# Shaping a nanobody against a Providencia crAss001_48 related protein

The nanobody covers a mostly helical surface on a crAss001_48 related protein from Providencia. This surface mixes hydrophobic side chains with glutamines and charges of both signs.

Target sequence, possibly one domain of the protein: MKNRNQQLLNDSALLDLRIRYLVKFIQSRVYQKLPDSEKGLFESQLYSMKTLSSILKMRVDIVNSGK

Starting nanobody (VHH): QVQLVESGGGLVQAGGSLRLSCAVSGRTFGISYLGWFRQAPGKEREFVATINVFLDLPLYADSVKGRFTISRDTAKNMVFLQMNSLKIEDTALYYCAVIVGKPFFGGYRPEQYDYWGQGTQVTVSS

Computed backbone of the complex, before any changes:
Amino acid sequence: MKNRNQQLLNDSALLDLRIRYLVKFIQSRVYQKLPDSEKGLFESQLYSMKTLSSILKMRVDIVNSGK
Amino acid sequence: QVQLVESGGGLVQAGGSLRLSCAVSGRTFGISYLGWFRQAPGKEREFVATINVFLDLPLYADSVKGRFTISRDTAKNMVFLQMNSLKIEDTALYYCAVIVGKPFFGGYRPEQYDYWGQGTQVTVSS
């Protein structure tokens, strides 16, 4: 139980760091020069990662509530 | 149909601040980007800032980074541009614009935008 809960917390935190890095890249001058198709894929990737992060945070909330 | 009405423009001294507002009405479902563009006399319309509504991610032109902030009030269908540390070269007609139905294509180019407001004039004096 504690190992699985700790792994969930670690996975959520790592994903949030990866999200921050991708956001910085999307906001960079280098990114602005990419073709629209590549921009679309990076933005879609970010959207998927944010959705997963939201789900992991809900799972963390369940663990914290003792469910 | 989407209607856009900008307000908050005016005359301001260099170094000053202005807050632009854009009221968005009509069929607002499916809006993916809300952005600001500007056009100085004799120049092409240029990107200022946009926000992707699905990512809640603001993007800025390099010339305004750190000085301008885009934000939105989703409950009131409003988008804002807070402009600080204004420079003479910021003088332009500022347009609010939206993209409908194309959620992940950057939002940097005027030709990507489907609906436009009439514009509000910002004049920065020395």

Residues are numbered sequentially along each chain, without an antibody numbering scheme. At the start, the binder's CDR2 loop lies against target I26, Q27, L46 and Y47, while CDR3 runs across target Q32, D36, K39 and G40. All three CDRs reach target E43, and the framework meets target Q27, R29 and Q32.

All structures and outcomes here are computed, so statements about binding are predictions with no affinity measurement behind them. Each round makes one replacement in the binder's template, the best design so far.

## Round 1: F to I at position 105

F105, in CDR3, hydrogen-bonds to target E43 through its backbone. With isoleucine here, the design outperforms the starting nanobody in silico and becomes the template.

The backbone bond stays. Elsewhere, binder Y33 settles against target E43, binder N52 hydrogen-bonds to it, and binder Q112 bonds to target D36. The smaller side chain may let neighboring residues seat more closely.

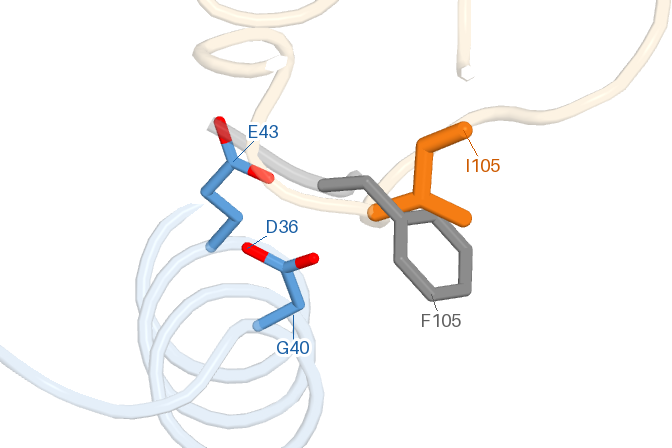
F to I at position 105 near target D36, G40 and E43, with the old side chain gray, the new one orange and target residues blue. Each close-up shows one of several predicted models, with close polar atoms joined by dashes; the text counts only contacts that most of the models share.

## Round 2: G to T at position 106

The next CDR3 residue, G106, also gives a backbone hydrogen bond to target E43. Threonine underperforms the template by a wide margin in silico.

The variant cannot be placed reliably on the target. Glycine takes little room and allows unusual backbone angles, and the loop probably needs one or both properties here.

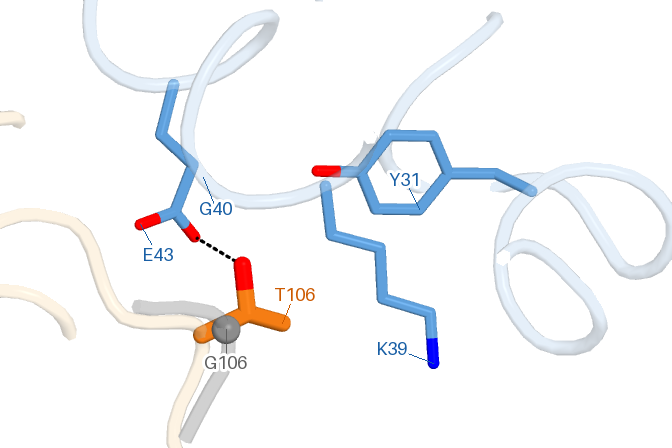
G to T at position 106, with target Y31, K39, G40 and E43.

## Round 3: N to I at position 52

In the template, N52 of CDR2 hydrogen-bonds to target E43. The isoleucine variant outperforms it in silico, and this replacement is carried forward.

I52 rests against target E43 instead of bonding to it, and binder I105 loses its backbone bond to that glutamate. With other polar partners already around E43, a nonpolar neighbor may fit better, though the contacts do not clearly explain the gain.

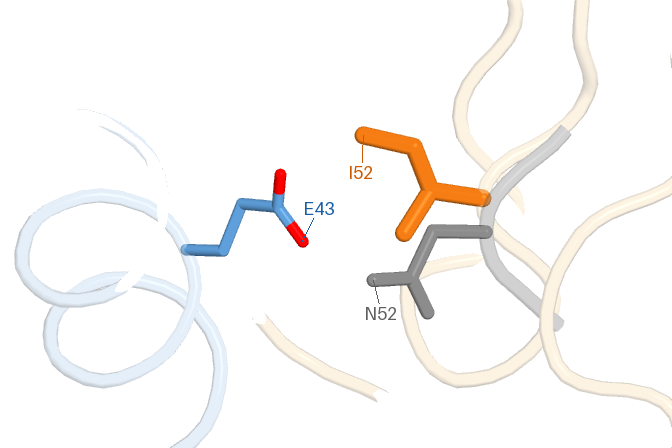
N to I at position 52, beside target E43.

## Round 4: F to L at position 104

F104, in CDR3, lies across target G40, E43, S44 and Y47, and its backbone bonds to E43. In silico, leucine underperforms badly.

L104 touches only target E43 and S44, and the backbone bond is gone. A glycine such as target G40 leaves a shallow space on a helix, and a broad ring probably spans from there to Y47 as leucine cannot.

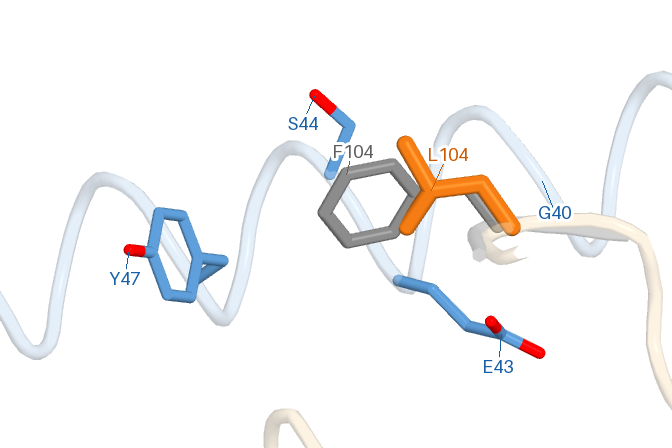
F to L at position 104, with target G40, E43, S44 and Y47.

## Round 5: P to L at position 58

The backbone of P58, in CDR2, hydrogen-bonds to target Q27. Leucine outperforms proline in silico, so it joins I52 and I105 in the template.

L58 keeps that bond and adds no contact, while binder I52 slips away from target E43. The contacts offer no explanation, but removing proline's backbone constraint may help the loop settle.

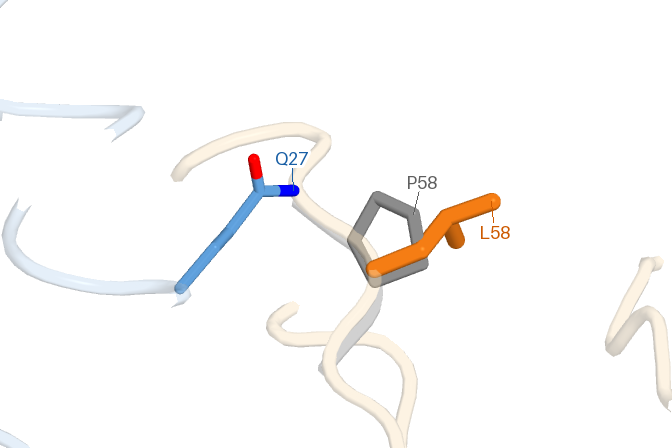
P to L at position 58, near target Q27.

## Round 6: Y to R at position 33

Y33, in CDR1, both leans on target E43 and hydrogen-bonds to it. The arginine variant heavily underperforms the template in silico.

R33 forms a salt bridge with the glutamate, but binder F54 loses its contact with that residue, and binder F104 and G106 lose their backbone bonds to it. The charge pair seems a poor substitute for a rigid ring that fits among these other partners.

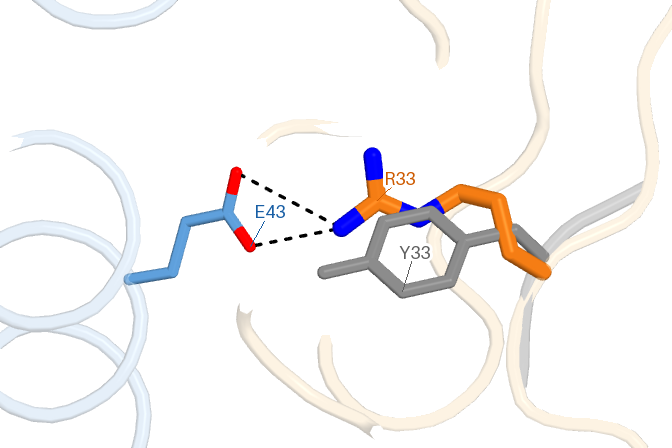
Y to R at position 33, beside target E43.

## Round 7: R to G at position 109

R109, in CDR3, forms a salt bridge with target D36. With glycine in its place, the design underperforms in silico.

G109 has no stable contact with the target, and binder F54 leaves target E43. Binder E111 now sits near target D36, bringing like charges together. Losing the salt bridge is the likely cost, perhaps compounded by this repulsion.

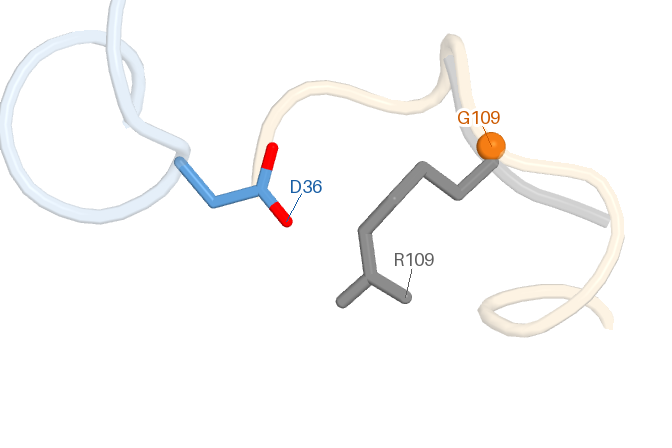
R to G at position 109, near target D36.

## Round 8: Q to K at position 112

Q112, also in CDR3, hydrogen-bonds to target D36. Lysine underperforms glutamine in silico.

K112 lies against the aspartate and forms a salt bridge, and binder F54 gains contact with target Y47. However, binder L57 loses target I26, and binder F104 loses both target G40 and its backbone bond to E43. The new charge pair may pull the binder out of its better seating.

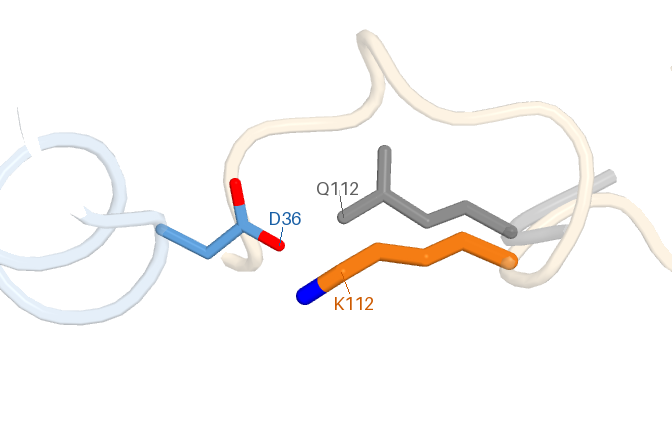
Q to K at position 112, beside target D36.

## Round 9: L to M at position 55

L55, in CDR2, nestles against target E43, L46 and Y47, with a backbone hydrogen bond to target K50. Methionine underperforms by a large margin in silico.

M55 keeps all these contacts, and binder I52 regains target E43, but binder F54 loses E43 and binder L57 loses target I26. The longer, more flexible chain may shift the loop, although such modest changes hardly explain the size of the drop.

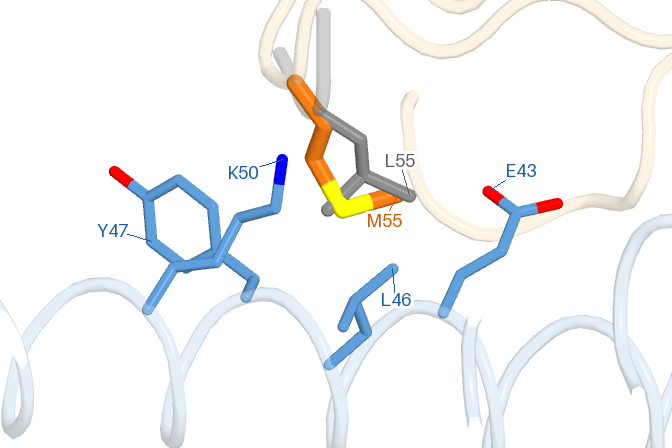
L to M at position 55, with target E43, L46, Y47 and K50.

## Round 10: Y to A at position 33

This replacement returns to Y33, which rests against target E43 and hydrogen-bonds to it. In silico, the alanine variant underperforms severely.

No dependable binding arrangement emerges. Alanine removes both ring and hydroxyl, and together with the arginine result, this suggests that the site favors tyrosine's combination of shape and hydrogen bonding.

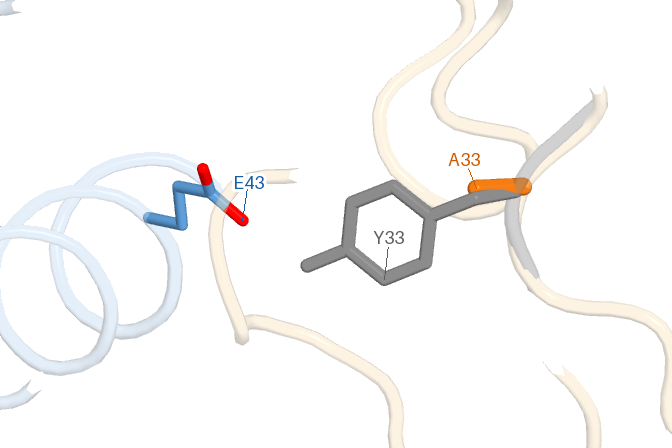
Y to A at position 33, near target E43.

## Round 11: G to K at position 106

G106 still makes its backbone bond to target E43 in the template. The lysine design greatly underperforms in silico.

As with threonine, the binder's placement is uncertain. A positive charge might seem suited to the nearby glutamate, but the results with these dissimilar side chains suggest that the loop needs glycine's small size or flexibility.

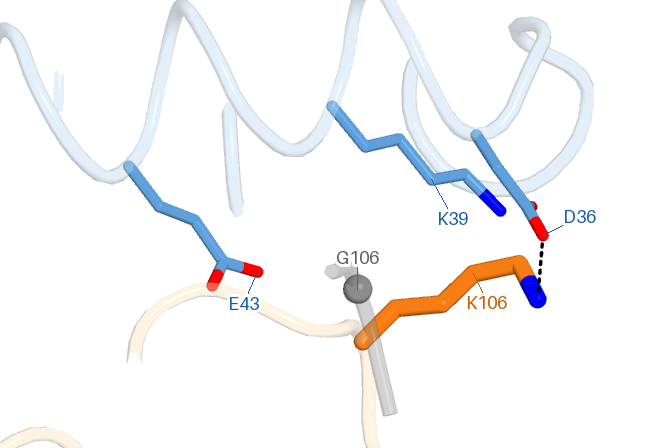
G to K at position 106, with target D36, K39 and E43.

## Round 12: L to P at position 55

L55 touches target E43, L46 and Y47 with its side chain and bonds to target K50 with its backbone. Proline underperforms the template drastically in silico.

The prediction settles on no trustworthy position for the binder. Proline has less reach than leucine and restricts the backbone, so it may disturb both kinds of contact.

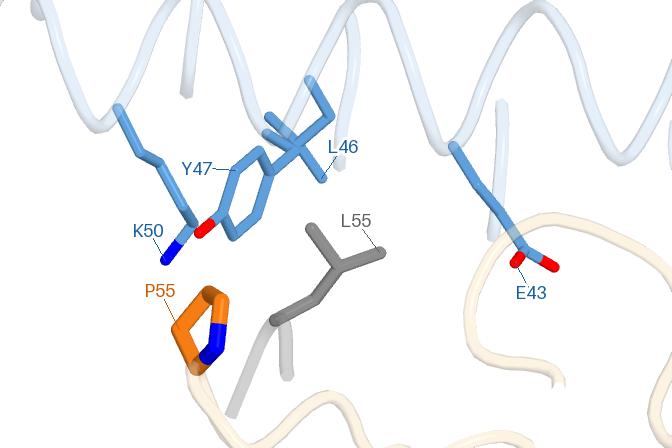
L to P at position 55, laid onto the template's pose, with target E43, L46, Y47 and K50.

## Round 13: L to Y at position 57

L57, in CDR2, sits against target V23, I26 and Q27. With tyrosine here, the design underperforms by far in silico.

The modelled complex is too uncertain to read new contacts from. This largely hydrophobic patch probably suits a compact aliphatic side chain better than a long ring with a polar tip.

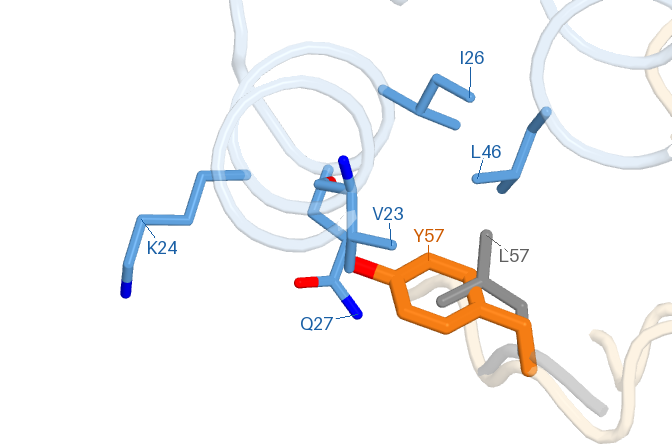
L to Y at position 57, laid onto the template's pose, with target V23, K24, I26, Q27 and L46.

## Round 14: L to Y at position 55

The template's L55 lies against target E43, L46 and Y47, and its backbone bonds to target K50. In silico, tyrosine strongly underperforms leucine.

Y55 hydrogen-bonds to the backbone of target E43 and Y47 and touches L46, Y47 and K50, but the bond to K50 disappears. Binder I52 regains target E43, while binder F54 loses it and F104 loses its backbone bond to it. The bulky ring seems to make its contacts at its neighbors' expense.

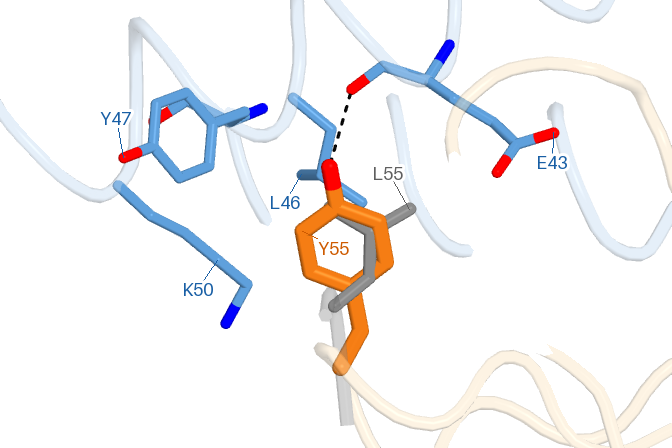
L to Y at position 55, with target E43, L46, Y47 and K50.

## Round 15: L to I at position 55

Here an isomer replaces L55, with its contacts to target E43, L46 and Y47 and its backbone bond to target K50. Isoleucine underperforms in silico, though less than the earlier replacements here.

I55 preserves those contacts. Again binder I52 regains target E43, while F54's contact and F104's backbone bond to it are lost. Since even moving a branch carries a cost, the site appears to select for leucine's shape as well as its hydrophobicity.

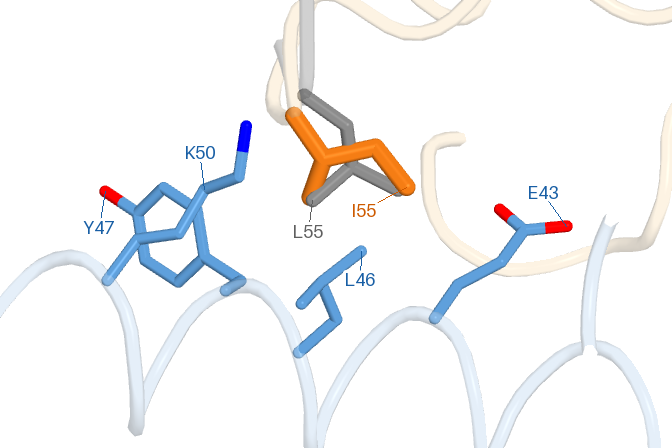
L to I at position 55, with target E43, L46, Y47 and K50.

## Round 16: L to K at position 58

L58 meets target Q27 through a backbone hydrogen bond. Lysine roughly matches it in silico, and the template keeps leucine.

K58 makes the same bond. The side chain probably points away from the target, which supports the idea that round 5 gained from removing proline.

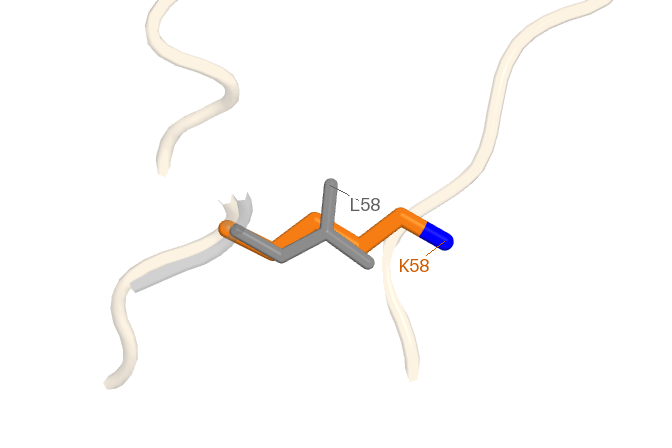
L to K at position 58, with no target residue close enough to be drawn.

## Round 17: R to P at position 109

R109 pairs with target D36 through a salt bridge. The proline variant underperforms the template in silico.

P109 only grazes the aspartate. Binder Y33 no longer leans on target E43, and binder F104 loses its backbone bond there. Flexible glycine and rigid proline both fall short, pointing to the missing salt bridge as the shared cause.

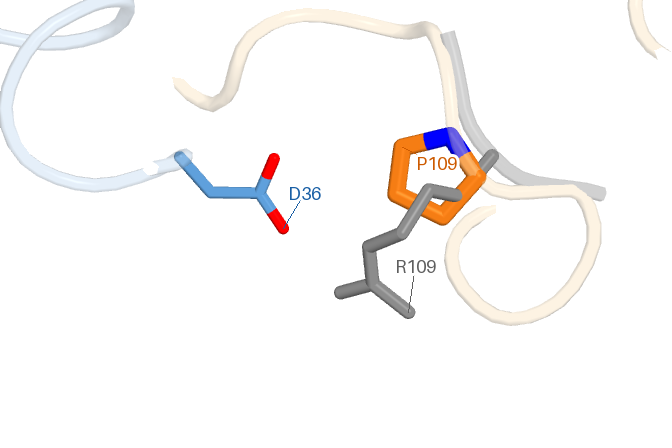
R to P at position 109, near target D36.

## What this target wants from a binder

The best design carries F to I at position 105, N to I at position 52 and P to L at position 58. It far outperforms the starting nanobody in silico, with moderate confidence in its predicted interface.

Final sequence: QVQLVESGGGLVQAGGSLRLSCAVSGRTFGISYLGWFRQAPGKEREFVATIIVFLDLLLYADSVKGRFTISRDTAKNMVFLQMNSLKIEDTALYYCAVIVGKPFIGGYRPEQYDYWGQGTQVTVSS

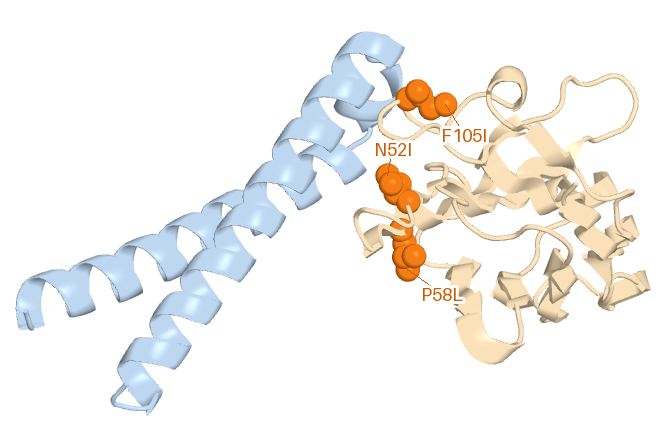
The whole final complex, with the target pale blue, the binder pale orange and the side chains that differ from the start as orange spheres.

The predictions favor a close fit around target E43, with binder Y33 supplying a ring and hydrogen bond, F104 a broad aromatic face and G106 a small, flexible backbone. They favor leucine at binder position 55, against target L46 and Y47, and at 57, against target V23 and I26. Target D36 is best served by binder R109 alongside a neutral Q112. Binder L59, D62, K65 and Y108 also contact the target but remain untested.

The modelled gains come beside these anchors, from isoleucine at binder positions 52 and 105 and leucine or lysine in place of proline at 58, probably through better loop seating. The predictions argue against shrinking the rings at binder positions 33 and 104, adding a side chain at 106, reshaping the leucines at 55 and 57, or forming new salt bridges that disturb the surrounding fit.